Side-chain replacements in a nanobody against galectin-related protein

Target, galectin-related protein: MAGSLVESEALQMGVRRLSSPLTSPVQAEVYFPRLTVPFCGHIKGGMRPGKKILIMGIVNLEPKSFDIRLTCGDSEDPAADIAIELRAEFADKQLLRNACVSGKWGEEESAIPYFPFIADQPFRVEIHCEHPRLRIFVDGHQLFDFYHRVETLSAINTIKINGDLQLTKLG

Starting nanobody, numbered sequentially along the chain: EVQLVESGGGLVQPGGSLTLSCAASGFTISPYVMAWYRQAPGKKRELVAYIFSDGNDHYMKSVKGRFTISRDNAKNSVYLQMNSLRAEDTAVYYCAAKAPGSSLSYWGQGTLVTVSS

The two are predicted to dock like this:
Amino acid sequence: MAGSLVESEALQMGVRRLSSPLTSPVQAEVYFPRLTVPFCGHIKGGMRPGKKILIMGIVNLEPKSFDIRLTCGDSEDPAADIAIELRAEFADKQLLRNACVSGKWGEEESAIPYFPFIADQPFRVEIHCEHPRLRIFVDGHQLFDFYHRVETLSAINTIKINGDLQLTKLG
Amino acid sequence: EVQLVESGGGLVQPGGSLTLSCAASGFTISPYVMAWYRQAPGKKRELVAYIFSDGNDHYMKSVKGRFTISRDNAKNSVYLQMNSLRAEDTAVYYCAAKAPGSSLSYWGQGTLVTVSS
């Protein structure tokens, strides 16, 4: 696929003029032809302070779980480091976060003020990268921070999404 | 008491237009994600369109380009403008609100739209 796999077509093009003279932009953007789950995409340039990732979708009608992972590449053998896994568990209304570095899972974090995902309803997740931590927003409300466990942020270049949701936009 | 009350349904001919309204009471819609769903006879309920608190609107493939969702926070109301109506748009239309800061959602009782000659 040409262009970035993580960036949504709406965020990259069509809404903002470049600094050049007043010629209208051509509507020939790189477009993701399908946002199917399980999904694997590329984070252009990897993570860095100031980077924001947008994930929009619709929860399935009878969901059990879904996860969003930011990883250091897409290798399965050896398994790529997982900088963060956000796992939504619907039976217990938990939104669990952890990292897996060199094959070892760390301490799971679970504290949230509320569980924001509802069957058959749309959601918007934003992951904001800062120097010490990721900030996670759902529907415009910050739910938690996750302090970096992977030291080289630029190596975090892959997003994987799996489970009981339909993706509608990535950016 | 929290309520969502839909109105504006009725009988309309193919190619016609109709505007649905959803009036909310007992809460202020401004921080909510608002949505329209529909359920045709003998079919599962399906999402039609939704709009986030910042005005970002989205549409399912079957209605994109024909329907427009909007919100008026001052009137505590959400609207669905339906143009170029087709027989397959015949359904009971439901307004829904996804509460910020909780796991709760609210639903209206629905309004019937019939597209028929």

Every structure and outcome here is computed rather than measured, with each effect reflecting how a predicted interface is rated.

1. Problem: What does Y50->L in the binder's CDR2 do? Solution: The modelled interface deteriorates sharply. Y50 rests against target P122, and with leucine no reliable binding pose is predicted. The smaller side chain probably cannot reproduce the fit of an aromatic ring against proline. The starting design remains the parent sequence, the best so far and the basis for the next step.

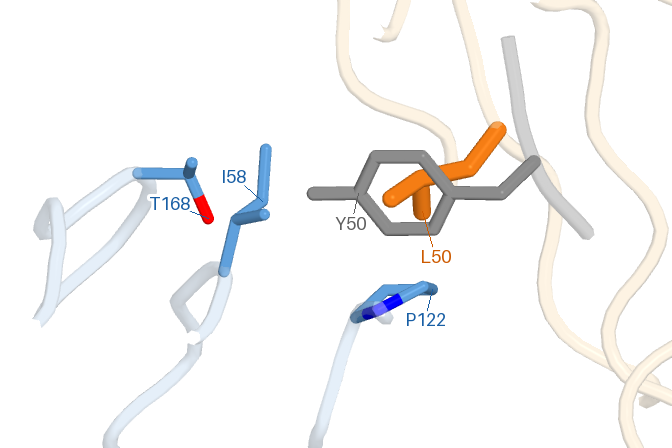
Y50->L beside target I58, P122 and T168, with the old side chain gray, the new one orange and target residues blue. These views use one predicted model apiece and draw its polar contacts as dashes; the text goes by what most predictions agree on, which may be fewer bonds.

2. Problem: How does G101->R in CDR3 fare? Solution: It scores above the parent sequence and is carried forward. Glycine only grazes target Y114, whereas arginine lies against Y114 and H141 and hydrogen bonds to H141, and the pose shifts. A long side chain appears to use aromatic surface that glycine leaves uncovered.

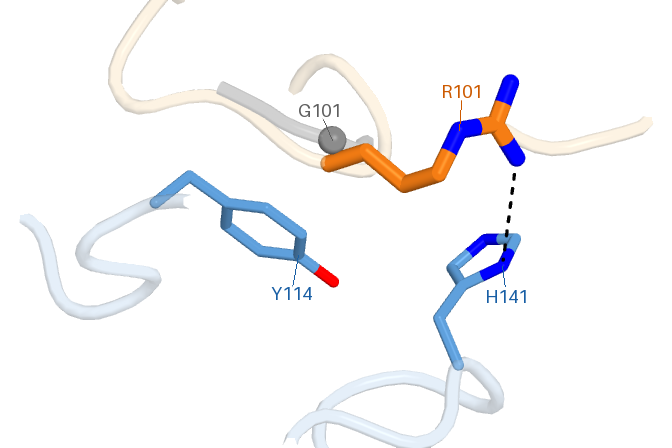
G101->R with target Y114 and H141.

3. Problem: What follows from P31->G in CDR1? Solution: The modelled interface improves, and G31 joins R101 in the parent sequence. Proline only brushes target H141, and glycine makes no lasting contact, so the contacts do not explain the gain. A freer backbone may help the loop settle.

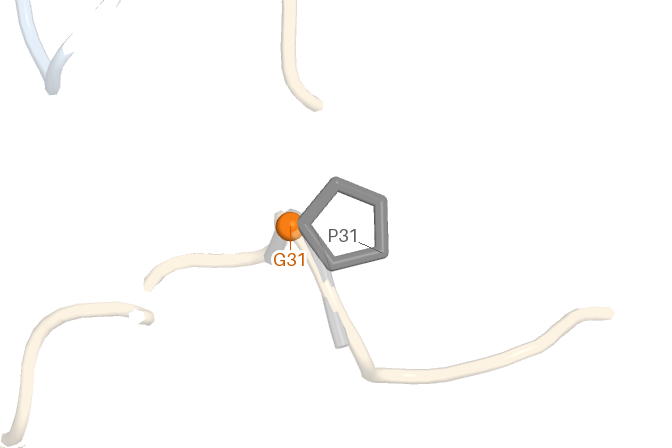
P31->G, with no target residue close enough to draw.

4. Problem: What happens when D54->Y in CDR2 is combined with R101->Q and L104->Y in CDR3? Solution: The variant scores far below the parent sequence and is dropped. Beforehand, binder D54 forms a salt bridge with target R124, binder R101 covers target Y114 and H141, and binder L104 grazes target I118. Afterward the pose is uncertain. Losing the charge pair is a plausible cause, but the three effects cannot be separated.

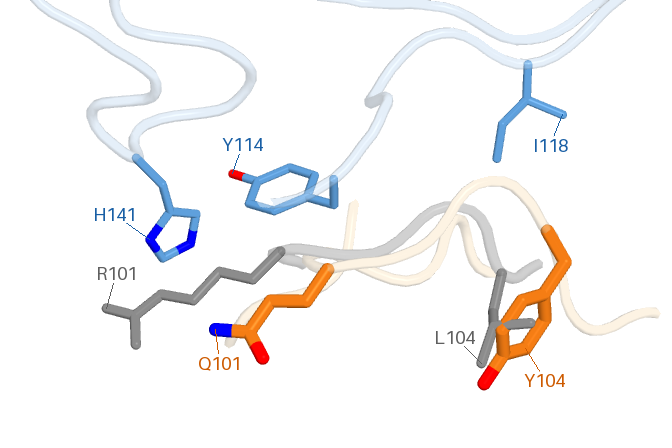
R101->Q and L104->Y laid onto the parent's pose, with target Y114, I118 and H141.

5. Problem: What is the effect of K98->F in CDR3? Solution: The modelled interface deteriorates severely, so K98 stays. This lysine hydrogen bonds to the target backbone at P116 and P122, lies against I118 and forms a salt bridge with D139. Phenylalanine has neither charge nor a side-chain hydrogen bond donor, which probably explains why no dependable pose emerges.

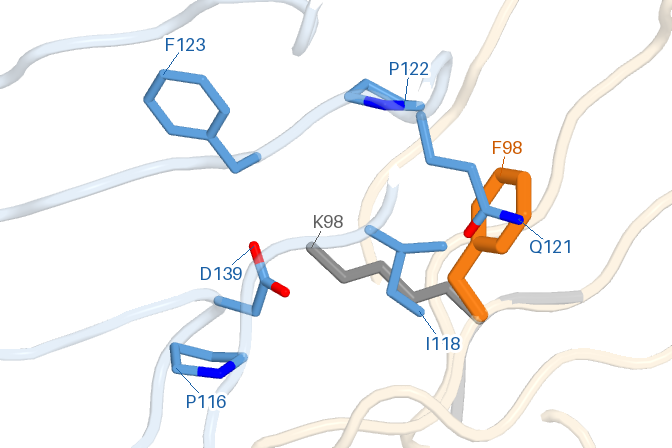
K98->F laid onto the parent's pose, with target P116, I118, P122 and D139.

6. Problem: How does H58->D in CDR2 compare? Solution: It scores about level with the parent sequence and is not kept. H58 has no steady contact in the parent, and aspartate only just reaches target T168. Nearby, binder Y50 gains contact with target I58 as binder M60 loses it. Position 58 seems peripheral.

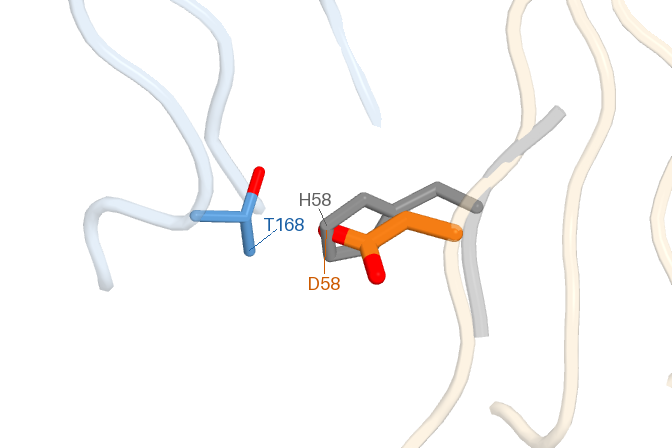
H58->D with target T168.

7. Problem: What does P100->N in CDR3 do? Solution: The result falls far below the parent sequence, and P100 is retained. The proline touches target H141 only lightly, too little to explain why the asparagine variant cannot be placed reliably. Its rigid ring may shape the loop between binder K98 and R101.

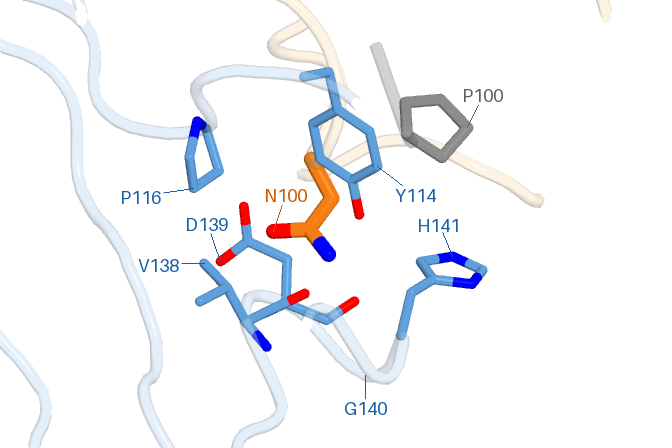
P100->N laid onto the parent's pose, with target Y114, P116, D139 and H141.

8. Problem: How do D54->N in CDR2 and K98->H and R101->G in CDR3 fare together? Solution: The modelled interface deteriorates greatly, and none is kept. The replacements remove the charges that pair with target R124 and D139, along with the side chain covering target Y114 and H141. No convincing pose remains, and any of these losses could contribute.

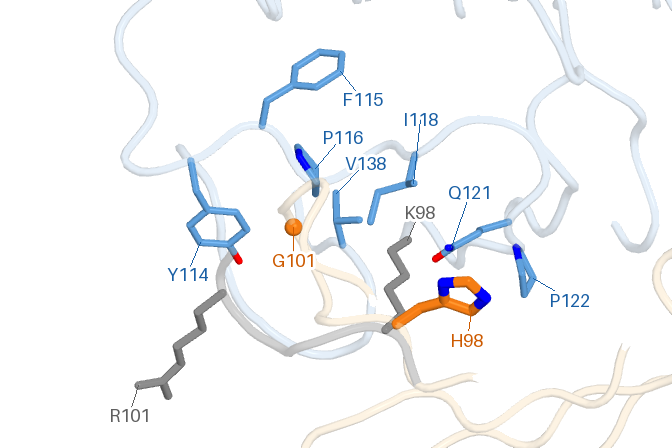
K98->H and R101->G laid onto the parent's pose, with target Y114, P116, I118 and P122.

9. Problem: What about K98->H alone? Solution: It scores far below the parent sequence and is discarded. This replacement is enough by itself to leave the pose unresolved. Histidine is shorter than lysine and mostly neutral, so it probably cannot link target D139 with the backbone of P116 and P122.

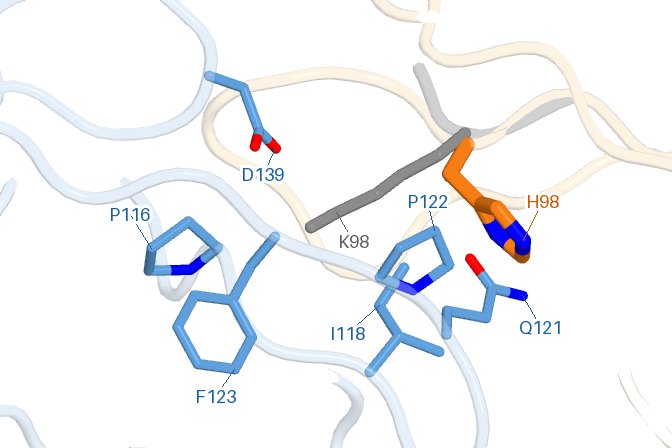
K98->H laid onto the parent's pose, with target P116, I118, P122 and D139.

10. Problem: What comes of F52->Y and N56->Y in CDR2 with K98->T in CDR3? Solution: A large deterioration of the modelled interface follows, and the parent sequence stands. Binder F52 nestles against target M56, F123 and R124, while binder N56 skims target M56 and R124. The variant has no reliable pose. Threonine looks too short to replace the lysine's bonds, though the tyrosines may also play a part.

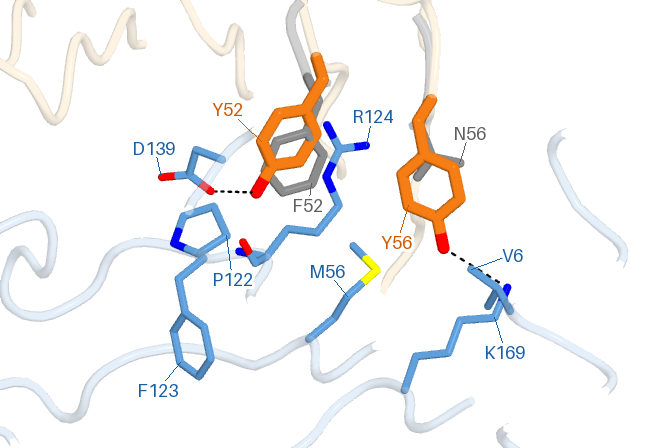
F52->Y and N56->Y with target M56, F123, R124 and K169.

11. Problem: How does P100->L in CDR3 fare? Solution: It scores far below the parent sequence and is dropped. Proline's light contact with target H141 gives way to an uncertain pose. Since polar and hydrophobic replacements both do poorly, proline's backbone constraint is probably what matters.

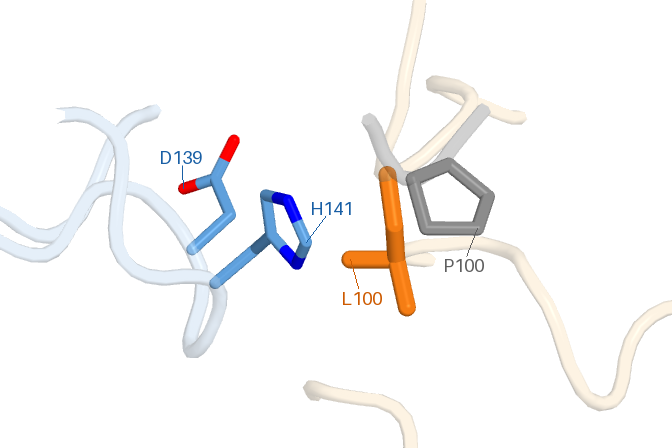
P100->L with target D139 and H141.

12. Problem: What is the effect of F52->I in CDR2? Solution: The modelled interface deteriorates steeply, so F52 stays. Isoleucine is still hydrophobic, yet the binder can no longer be positioned with confidence. The surface formed by target M56, F123 and R124 seems to suit a flat ring better than a shorter, branched chain.

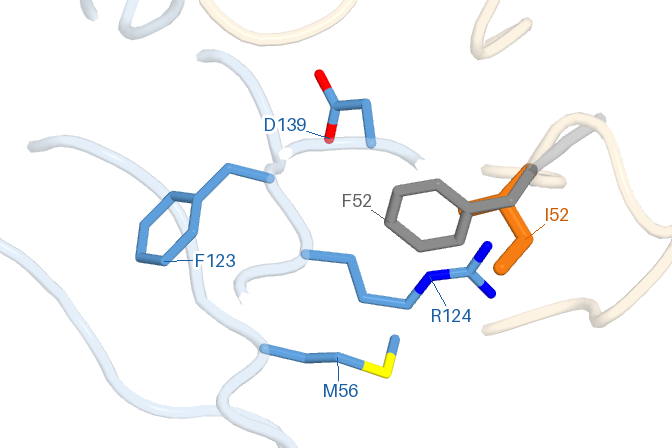
F52->I laid onto the parent's pose, with target M56, F123, R124 and D139.

13. Problem: What happens with Y50->D and F52->Y in CDR2 plus S102->T in CDR3? Solution: The combination lands far below the parent sequence and is set aside. In the parent, Y50 meets target P122 and hydrogen bonds to target T168, while binder S102 brushes target Y114, F115 and P116. The variant's pose is unresolved. A charge beside nonpolar P122 may be costly, but this step does not isolate it.

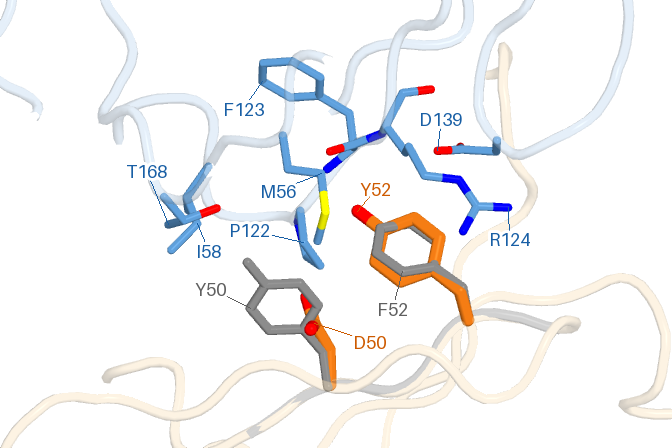
F52->Y and Y50->D laid onto the parent's pose, with target M56, P122, R124 and T168.

14. Problem: How do Y50->F and F52->S in CDR2 and R101->S in CDR3 compare? Solution: The modelled interface deteriorates severely, leaving the parent sequence unchanged. Binder F50 lacks the hydroxyl that bonds to target T168, and the serines offer little bulk against target M56 and F123 or Y114 and H141. No dependable pose is found, and each replacement's share is unknown.

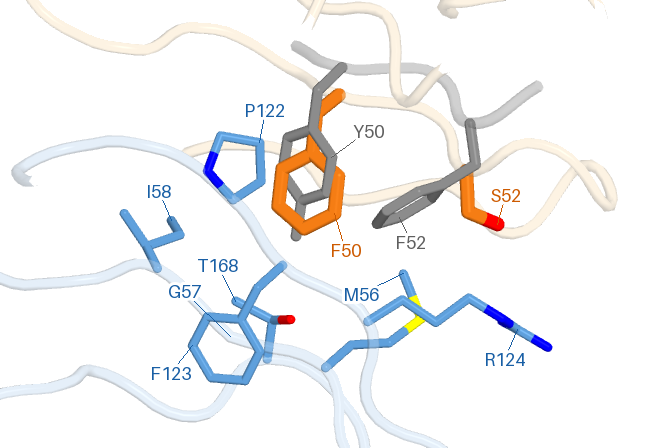
Y50->F and F52->S with target M56, P122, F123 and T168.

15. Problem: What follows from V33->T in CDR1, N56->D in CDR2 and K98->H in CDR3? Solution: The variant scores far below the parent sequence and is not kept. Binder V33 sits against target D139, the salt bridge partner of binder K98, and binder N56 lightly touches target M56 and R124. After the change the pose is uncertain. K98->H does as much alone in step 9, so little can be inferred about the other two.

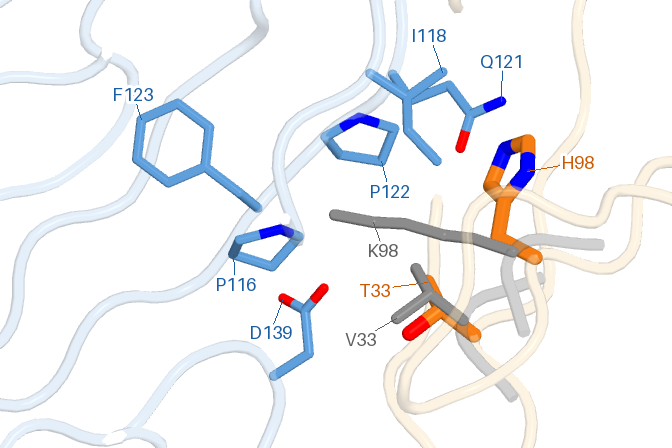
K98->H and V33->T with target P116, I118, P122 and D139.

16. Problem: What does G31->Y in CDR1 do? Solution: The modelled interface deteriorates, and G31 is retained. Neither residue holds a steady contact with the target, so contacts offer no explanation. Glycine outperforms both proline and tyrosine, which suggests that this loop favors a small, flexible residue.

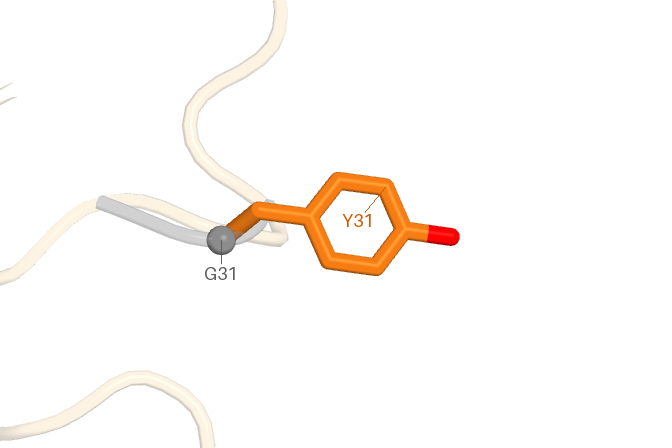
G31->Y, with no target residue close enough to draw.

17. Problem: What about F52->Y alone? Solution: It scores far below the parent sequence and is discarded. One added hydroxyl leaves the binder without a reliable pose, perhaps because the site at target M56, F123 and R124 has no room or bonding partner for it. This replacement could by itself account for steps 10 and 13.

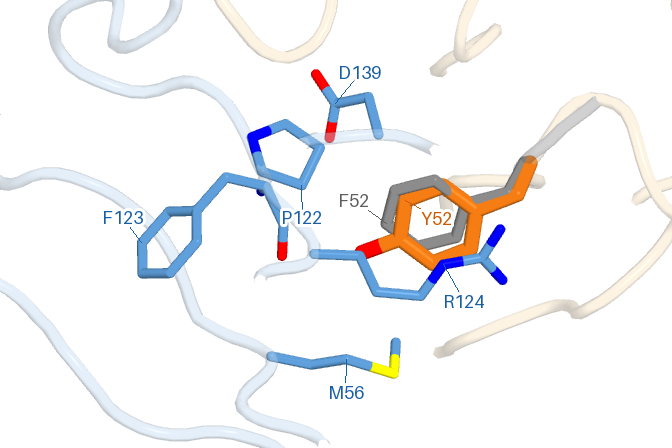
F52->Y laid onto the parent's pose, with target M56, F123, R124 and D139.

18. Problem: How do N56->E and H58->D in CDR2 fare with R101->L in CDR3? Solution: The modelled interface improves, and all three enter the parent sequence. Where asparagine only skims the surface, binder E56 lies along target M56 and forms salt bridges with target R124 and K169. Binder D58 grazes target M56, T168 and K169. Binder L101 still covers target Y114 and H141, without arginine's hydrogen bond, and contact with target I58 again passes from binder M60 to Y50. The new charge pairs are a plausible source of the gain, since H58->D alone changes little, but neither E56 nor L101 is tested separately.

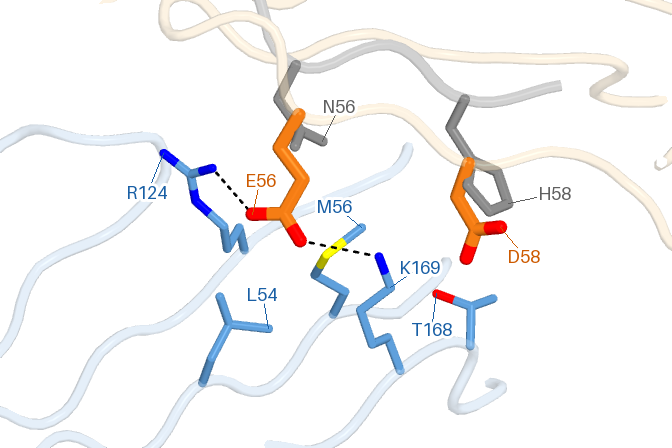
N56->E and H58->D with target M56, R124, T168 and K169.

The best design overall comes from step 18. It carries P31->G, N56->E, H58->D and G101->L, scores far above the starting nanobody and has a confidently predicted interface.

Its sequence: EVQLVESGGGLVQPGGSLTLSCAASGFTISGYVMAWYRQAPGKKRELVAYIFSDGEDDYMKSVKGRFTISRDNAKNSVYLQMNSLRAEDTAVYYCAAKAPLSSLSYWGQGTLVTVSS

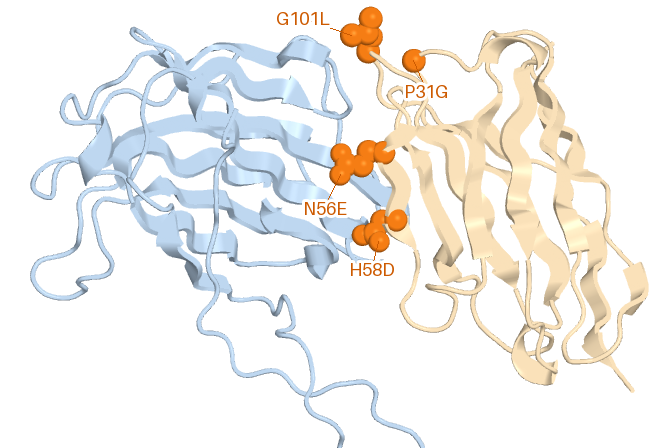
The whole final complex, with the target pale blue, the binder pale orange and side chains that differ from the start as orange spheres.

The predictions favor a binder anchored through CDR3 and CDR2. In CDR3, they favor lysine at 98 to reach target D139 and the nearby backbone, proline at 100, probably for loop shape, and a sizeable side chain such as leucine or arginine at 101 against target Y114 and H141. In CDR2, they favor tyrosine at 50 against target I58, P122 and T168, and phenylalanine at 52 against target M56, F123 and R124. The best design also sets acidic side chains at binder 54 and 56 opposite the basic patch of target R124 and K169, although neither is tested alone. Glycine is preferred at binder 31, while 58 accepts histidine or aspartate.

The predictions argue against proline or tyrosine at binder 31, glycine at 101, leucine at 50 and every replacement tried at 52, 98 and 100, including one as conservative as F52->Y.